The target is a bacterial anti-sigma factor antagonist.

Target sequence: MDFKIEKSDGTARVVILESRIDVGNAERFKKILADCTKKGHYDVVVDLRNVEFMDSSGLGALVFGLREIKHRHGELKVSGLSKHVSSMFKVTRLDRIFKIV

Starting binder sequence: PSPEIERVLKLAYKLLKLAENGGSKEELKKAIRELKKAAKSLEPLNSPAIAFLFAFFDVLEEDDDDDDELRRMLYRNTAEAIAEQMEEELEDQ

This is the structural model for those sequences.
Amino acid sequence: MDFKIEKSDGTARVVILESRIDVGNAERFKKILADCTKKGHYDVVVDLRNVEFMDSSGLGALVFGLREIKHRHGELKVSGLSKHVSSMFKVTRLDRIFKIV
Amino acid sequence: PSPEIERVLKLAYKLLKLAENGGSKEELKKAIRELKKAAKSLEPLNSPAIAFLFAFFDVLEEDDDDDDELRRMLYRNTAEAIAEQMEEELEDQ
Repeated sequence: MDFKIEKSDGTARVVILESRIDVGNAERFKKILADCTKKGHYDVVVDLRNVEFMDSSGLGALVFGLREIKHRHGELKVSGLSKHVSSMFKVTRLDRIFKIV
Repeated sequence: PSPEIERVLKLAYKLLKLAENGGSKEELKKAIRELKKAAKSLEPLNSPAIAFLFAFFDVLEEDDDDDDELRRMLYRNTAEAIAEQMEEELEDQ
């Protein structure tokens, strides 16, 4: 899974460079988010600007990342939701749980 | 009115109440199992939204090691979403 990390003022922005997050790469996505906490990044923005599709596995990987960061008293926000991904957040009510910036 | 849809709706609200009212982990697992079993009779008729919600529910259950507030919020919200989608289908009949 292609990604970049952009650092600014104690915030790590994880920019996903894939067009899809699904069952085929959700485990790699989980590892990316878990590695953020291992590197001491507890204020994280997951930037989905390039992501056009997510399935239930992709959403589950985001939930896993949120749980990891909350356990360490951090914050996980999401940004760059495409129309389809935003729809999936609304259907699952994840828009009530995640801070969308 | 479809009795299958009404049963799924009742089971979704039962799960929602358990998640809100501090049902045990075992009670939550049982309620989820009952809801999934009832929903299987509807699978050919499920809208894409309902099908996605049940797939999401399966994903949440796989990662289910801890009993924390976030996990209970996720179950409550997913059960609520299923109930709302089922109510829409009853209204469309």

Every structure and effect on binding described here is a computed estimate, and none has been measured.

## Alanine 49 to phenylalanine

Does A49F weaken predicted binding? Yes, severely. In the binder's third helix, A49 only grazes the target's V91, whereas F49 rests against it. The added contact does not explain the loss, though the ring may be too bulky here.

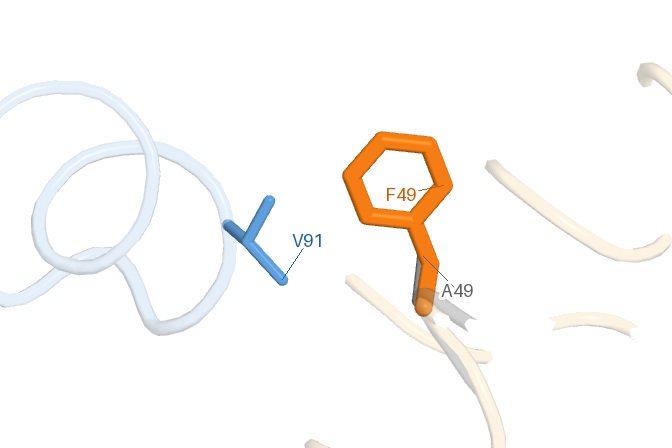
A49F beside target V91, with the old side chain in gray, the new one in orange and target residues in blue. The close-ups each come from a single predicted structure, whose polar contacts are dashed; a bond that most other predictions lack is treated as absent in the text.

## Asparagine 77 to glutamate

Would N77E help or hurt the modelled interaction? It helps. In the fourth helix, N77 touches target R93. E77 forms a salt bridge with that arginine and also reaches R96 and I97, so an acid seems to suit this basic patch. The pose shifts too, with binder F52 leaving target D55 and M88 for V63 and L94. This mutant becomes the parent sequence.

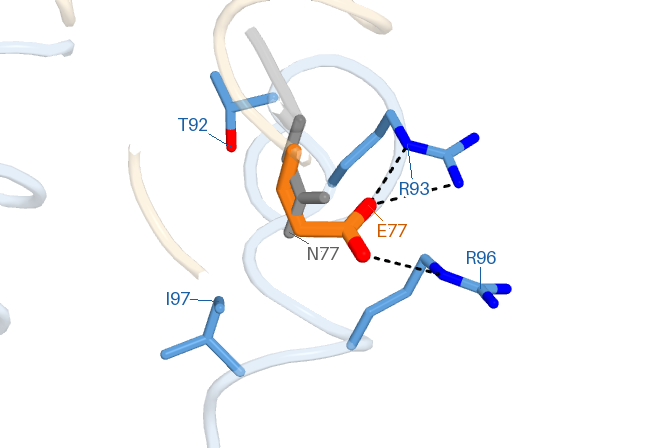
N77E with target T92, R93, R96 and I97.

## Glutamate 77 to glutamine

Does E77Q sacrifice binding strength? Yes, predicted strength falls. Glutamine still touches target R93, R96 and I97 but loses the salt bridge. Since the two side chains have nearly the same shape, the missing charge is the likely cause.

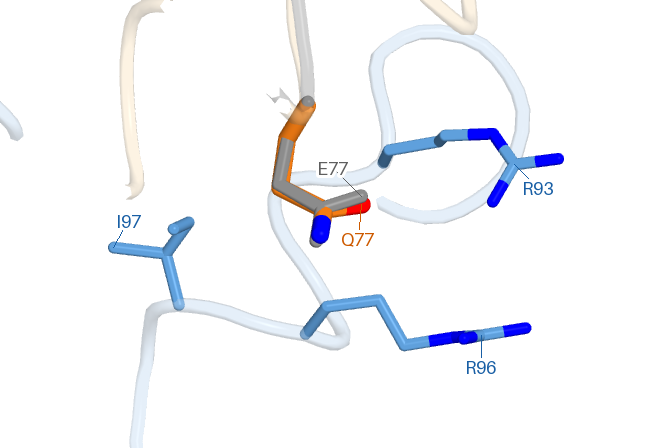
E77Q with target R93, R96 and I97.

## Phenylalanine 56 to isoleucine

Is the F56I mutant worse at binding than the parent sequence? No, it is predicted to be better. In the third helix, F56 lies against target G60, while I56 meets V63. The smaller, branched side chain may fit this nonpolar surface more closely. Elsewhere, binder F52 gains contact with target T92, and binder E62 replaces D63 in a salt bridge with target R67. F56I joins the parent sequence.

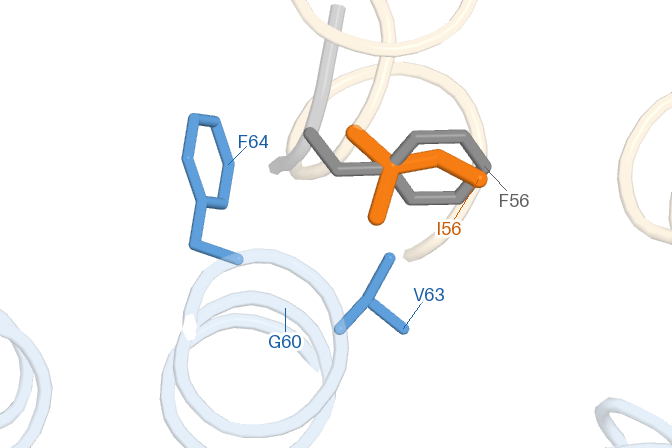
F56I with target G60, V63 and F64.

## Glutamate 84 to aspartate

Does E84D weaken binding? No, predicted binding looks unaffected. Both acids bridge from the fourth helix to target R93, whose flexible side chain can presumably accommodate a shorter partner. The parent keeps E84.

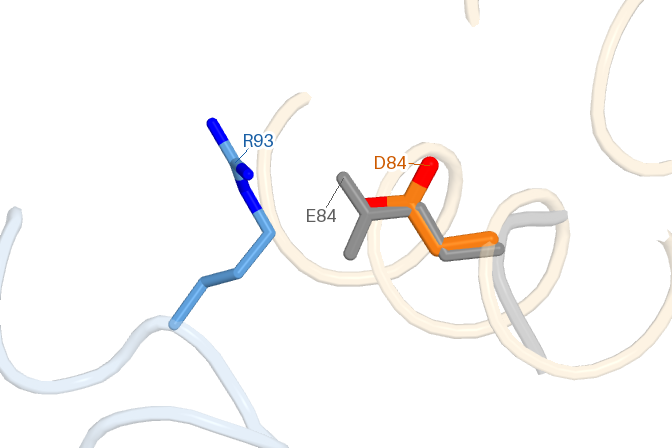
E84D with target R93.

## Phenylalanine 52 to arginine

Would F52R help or hurt? It hurts badly in the model. From the third helix, F52 nestles among target L59, V63, T92 and L94 and makes a backbone hydrogen bond to S56. R52 touches only M88. The pose shifts, and binder P48 and I56 also lose contacts. This largely hydrophobic patch probably cannot accommodate a charge.

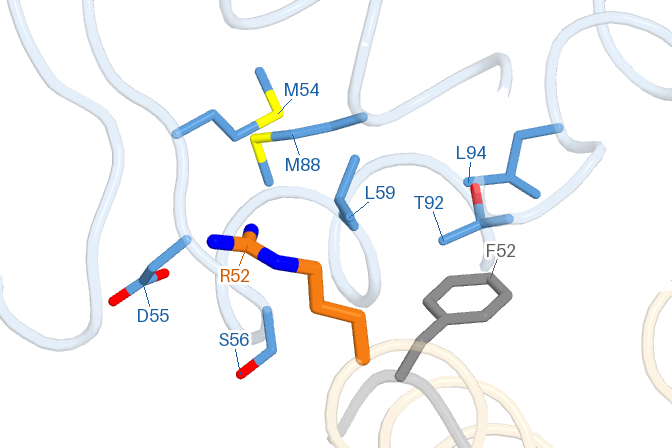
F52R with target residues including S56, L59, M88, T92 and L94.

## Leucine 70 to tyrosine

Does L70Y sacrifice binding strength? Yes, the prediction is weaker. L70, in the fourth helix, leans on target L66 and R67, but tyrosine keeps only L66. Binder R71 also ends up near the like-charged R67, and binder P48 loses its hydrogen bond to target S56. The large ring may fit poorly enough to disturb its surroundings.

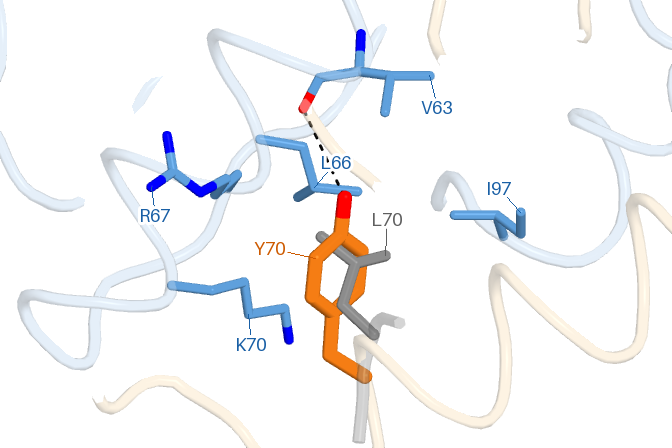
L70Y with target V63, L66, R67, K70 and I97.

## Glutamate 77 to isoleucine

Is the E77I mutant a worse binder than the parent? No, they are predicted to be comparable. Isoleucine still touches target R93 and I97 but gives up R96 and the salt bridge to R93. Meanwhile, binder E80 pairs with R96. That pairing, or nonpolar contact with I97, may provide compensation that glutamine lacks. E77 stays.

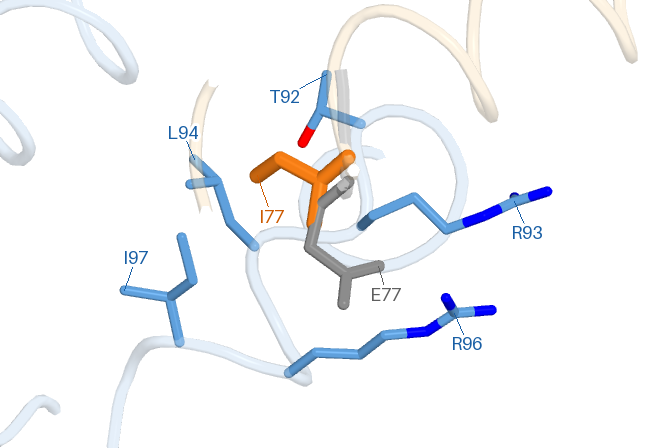
E77I with target T92, R93, L94, R96 and I97.

## Methionine 73 to phenylalanine

Does M73F weaken predicted binding? Yes, it does. M73 sits in the fourth helix against target I97, and phenylalanine touches both I97 and R96. The contacts do not account for the decline, although a rigid ring may settle less easily than flexible methionine.

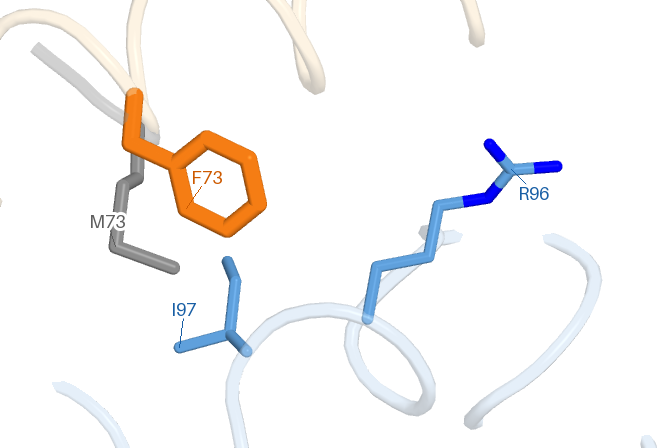
M73F with target R96 and I97.

## Glutamate 80 to tyrosine

Would E80Y help or hurt? Neither, according to the model. Both residues reach from the fourth helix to lie along target R93. Binder E84 loses its salt bridge to that arginine, apparently at little net cost. The mutation is not kept.

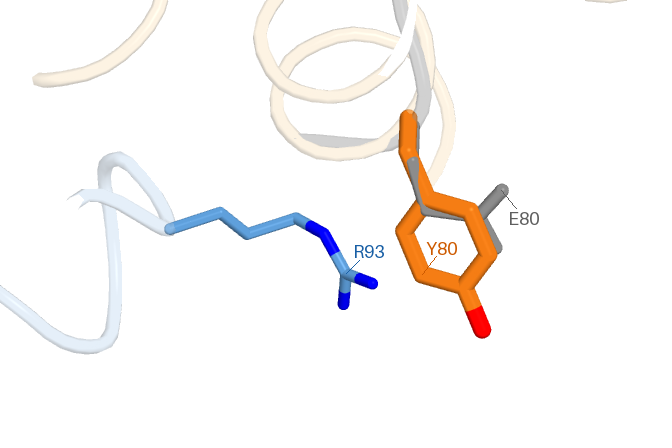
E80Y with target R93.

## Leucine 70 to methionine

Does L70M sacrifice binding strength? Yes, the mutant is expected to bind more weakly. Methionine retains leucine's contacts with target L66 and R67 and adds K70, so lost contacts are not the explanation. Together with the tyrosine result, this suggests that leucine's compact, branched shape matters.

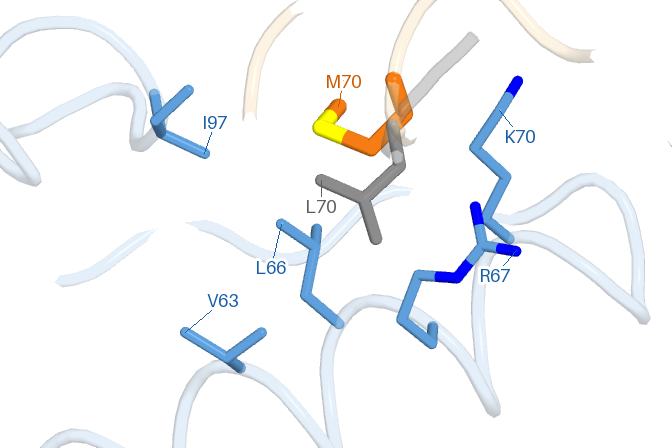
L70M with target V63, L66, R67, K70 and I97.

## Phenylalanine 52 to proline

Is the F52P mutant worse than the parent? Yes, its predicted binding is weaker. Proline touches target S56, L59, M88 and T92 but loses V63, L94 and the backbone hydrogen bond to S56. It is probably too short to fill the space the aromatic ring occupies, and it can distort a helix.

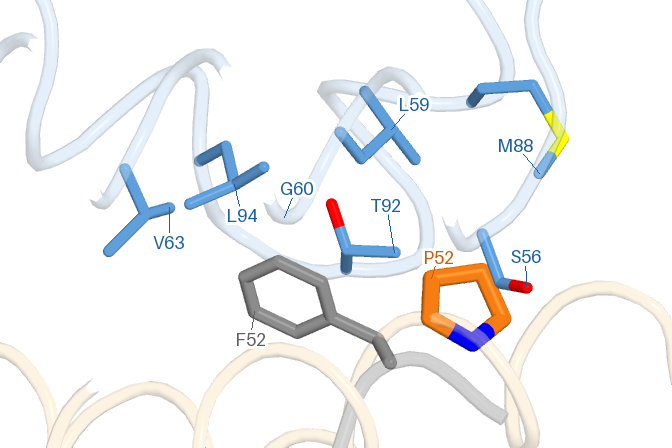
F52P with target residues including S56, L59, V63, M88, T92 and L94.

## Glutamate 80 to aspartate

Does E80D weaken binding? No, the prediction hardly moves. Where E80 rests on target R93, D80 forms salt bridges with R93 and R96. Binder E77 switches its own bridge from R93 to R96, so the charges seem to rearrange without net benefit. The parent keeps E80.

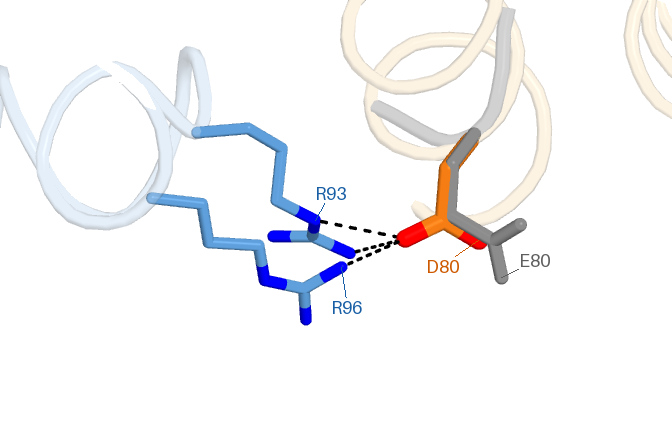
E80D with target R93 and R96.

## Leucine 53 to phenylalanine

Would L53F help or hurt the predicted interaction? It helps. In the current pose, neither residue at this third-helix position touches the target consistently. Binder V59 even loses contact with target R67, and binder Q85 loses a hydrogen bond to the backbone of target V91. The contacts leave the gain unexplained, though the ring might steady the binder's own fold. L53F is carried forward.

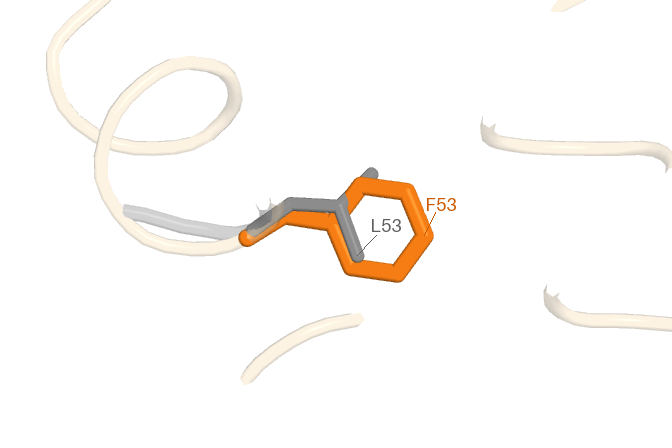
L53F, with no target residue close enough to be drawn.

## Proline 48 to alanine

Does P48A sacrifice binding strength? No, modelled strength is preserved. P48, in the third helix, touches target V91 and makes a backbone hydrogen bond to S56. Alanine merely brushes M88, V91 and T92, which suggests that the proline's contacts are dispensable. P48 nonetheless stays.

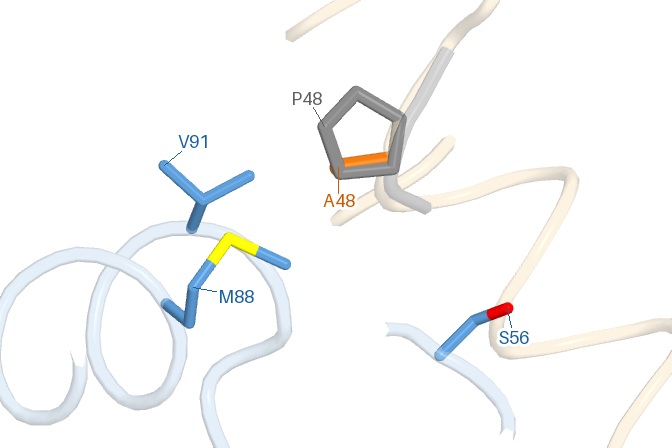
P48A with target S56, M88 and V91.

## Glutamate 80 to arginine

Is the E80R mutant worse than the parent? No, their predicted binding is similar. E80 now has a salt bridge to target R93, and R80 keeps the contact while bringing a like charge close. Tolerance of this reversal suggests that charge matters little at this position. The mutation is not adopted.

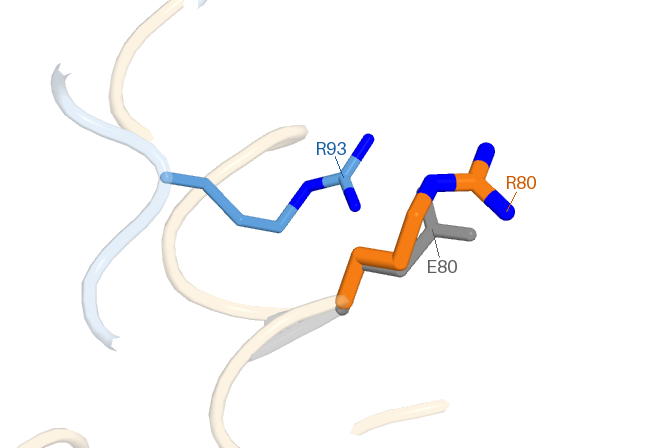
E80R with target R93.

## Glutamate 62 to lysine

Does E62K weaken binding? No, it looks unaffected in the model. E62, in a binder loop, forms a salt bridge with target R67, whereas lysine finds no lasting partner. Binder P48 and F52 also lose their hydrogen bonds to target S56, so these polar links appear to contribute little. The parent keeps E62.

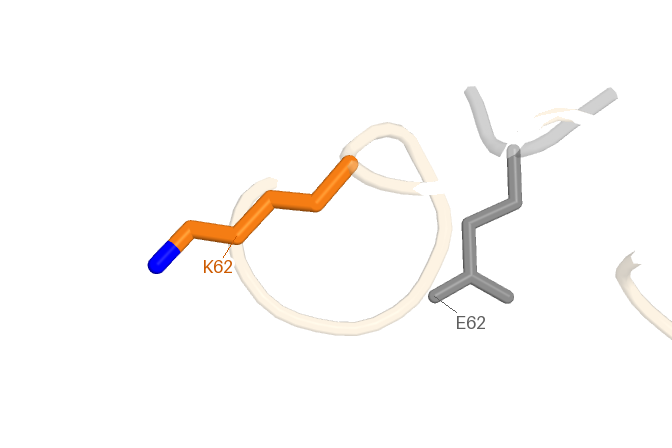
E62K, with the old binder laid onto the new pose and no target residue close enough to be drawn.

## Phenylalanine 52 to tyrosine

Would F52Y help or hurt? Neither is predicted. Tyrosine preserves the contacts with target L59, V63, T92 and L94 and the backbone hydrogen bond to S56. Unlike arginine and proline, it retains the aromatic ring, which is probably what this patch needs. F52 stays.

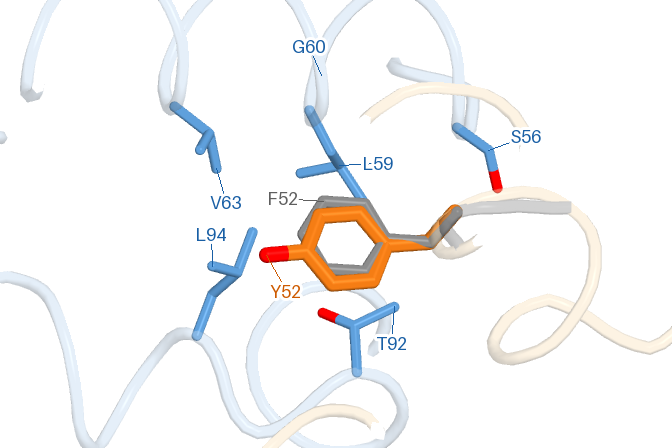
F52Y with target S56, L59, G60, V63, T92 and L94.

## What the predictions favor

The best design combines L53F/F56I/N77E. It has a confidently modelled interface and is predicted to bind far better than the starting binder.

Final binder sequence: PSPEIERVLKLAYKLLKLAENGGSKEELKKAIRELKKAAKSLEPLNSPAIAFFFAIFDVLEEDDDDDDELRRMLYRETAEAIAEQMEEELEDQ

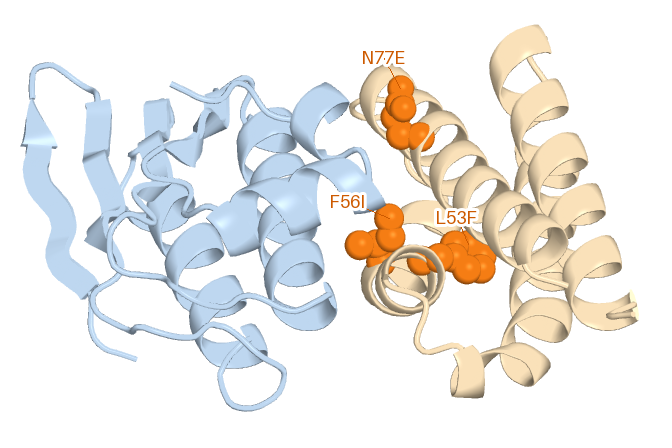
The final complex, with the target in pale blue, the binder in pale orange and side chains that differ from the start as orange spheres.

The predictions favor well-fitted nonpolar side chains on the binder's third and fourth helices. Position 52 wants phenylalanine or tyrosine against target L59, V63, T92 and L94. Isoleucine suits position 56 beside target G60 and V63, leucine suits 70 against L66 and R67, and methionine suits 73 against I97. Binder L74, though never varied, also covers target V63 and I97. Phenylalanine is preferred at 53 despite lacking steady target contact.

Near target R93 and R96, binder position 77 does best with glutamate or isoleucine, and less well with asparagine or glutamine. Positions 48, 62, 80 and 84 tolerate the replacements tried. The substitutions to avoid most are phenylalanine at 49 and arginine at 52, followed by proline at 52, tyrosine or methionine at 70, and phenylalanine at 73. On this target, extra bulk or added contact does not by itself improve predicted binding.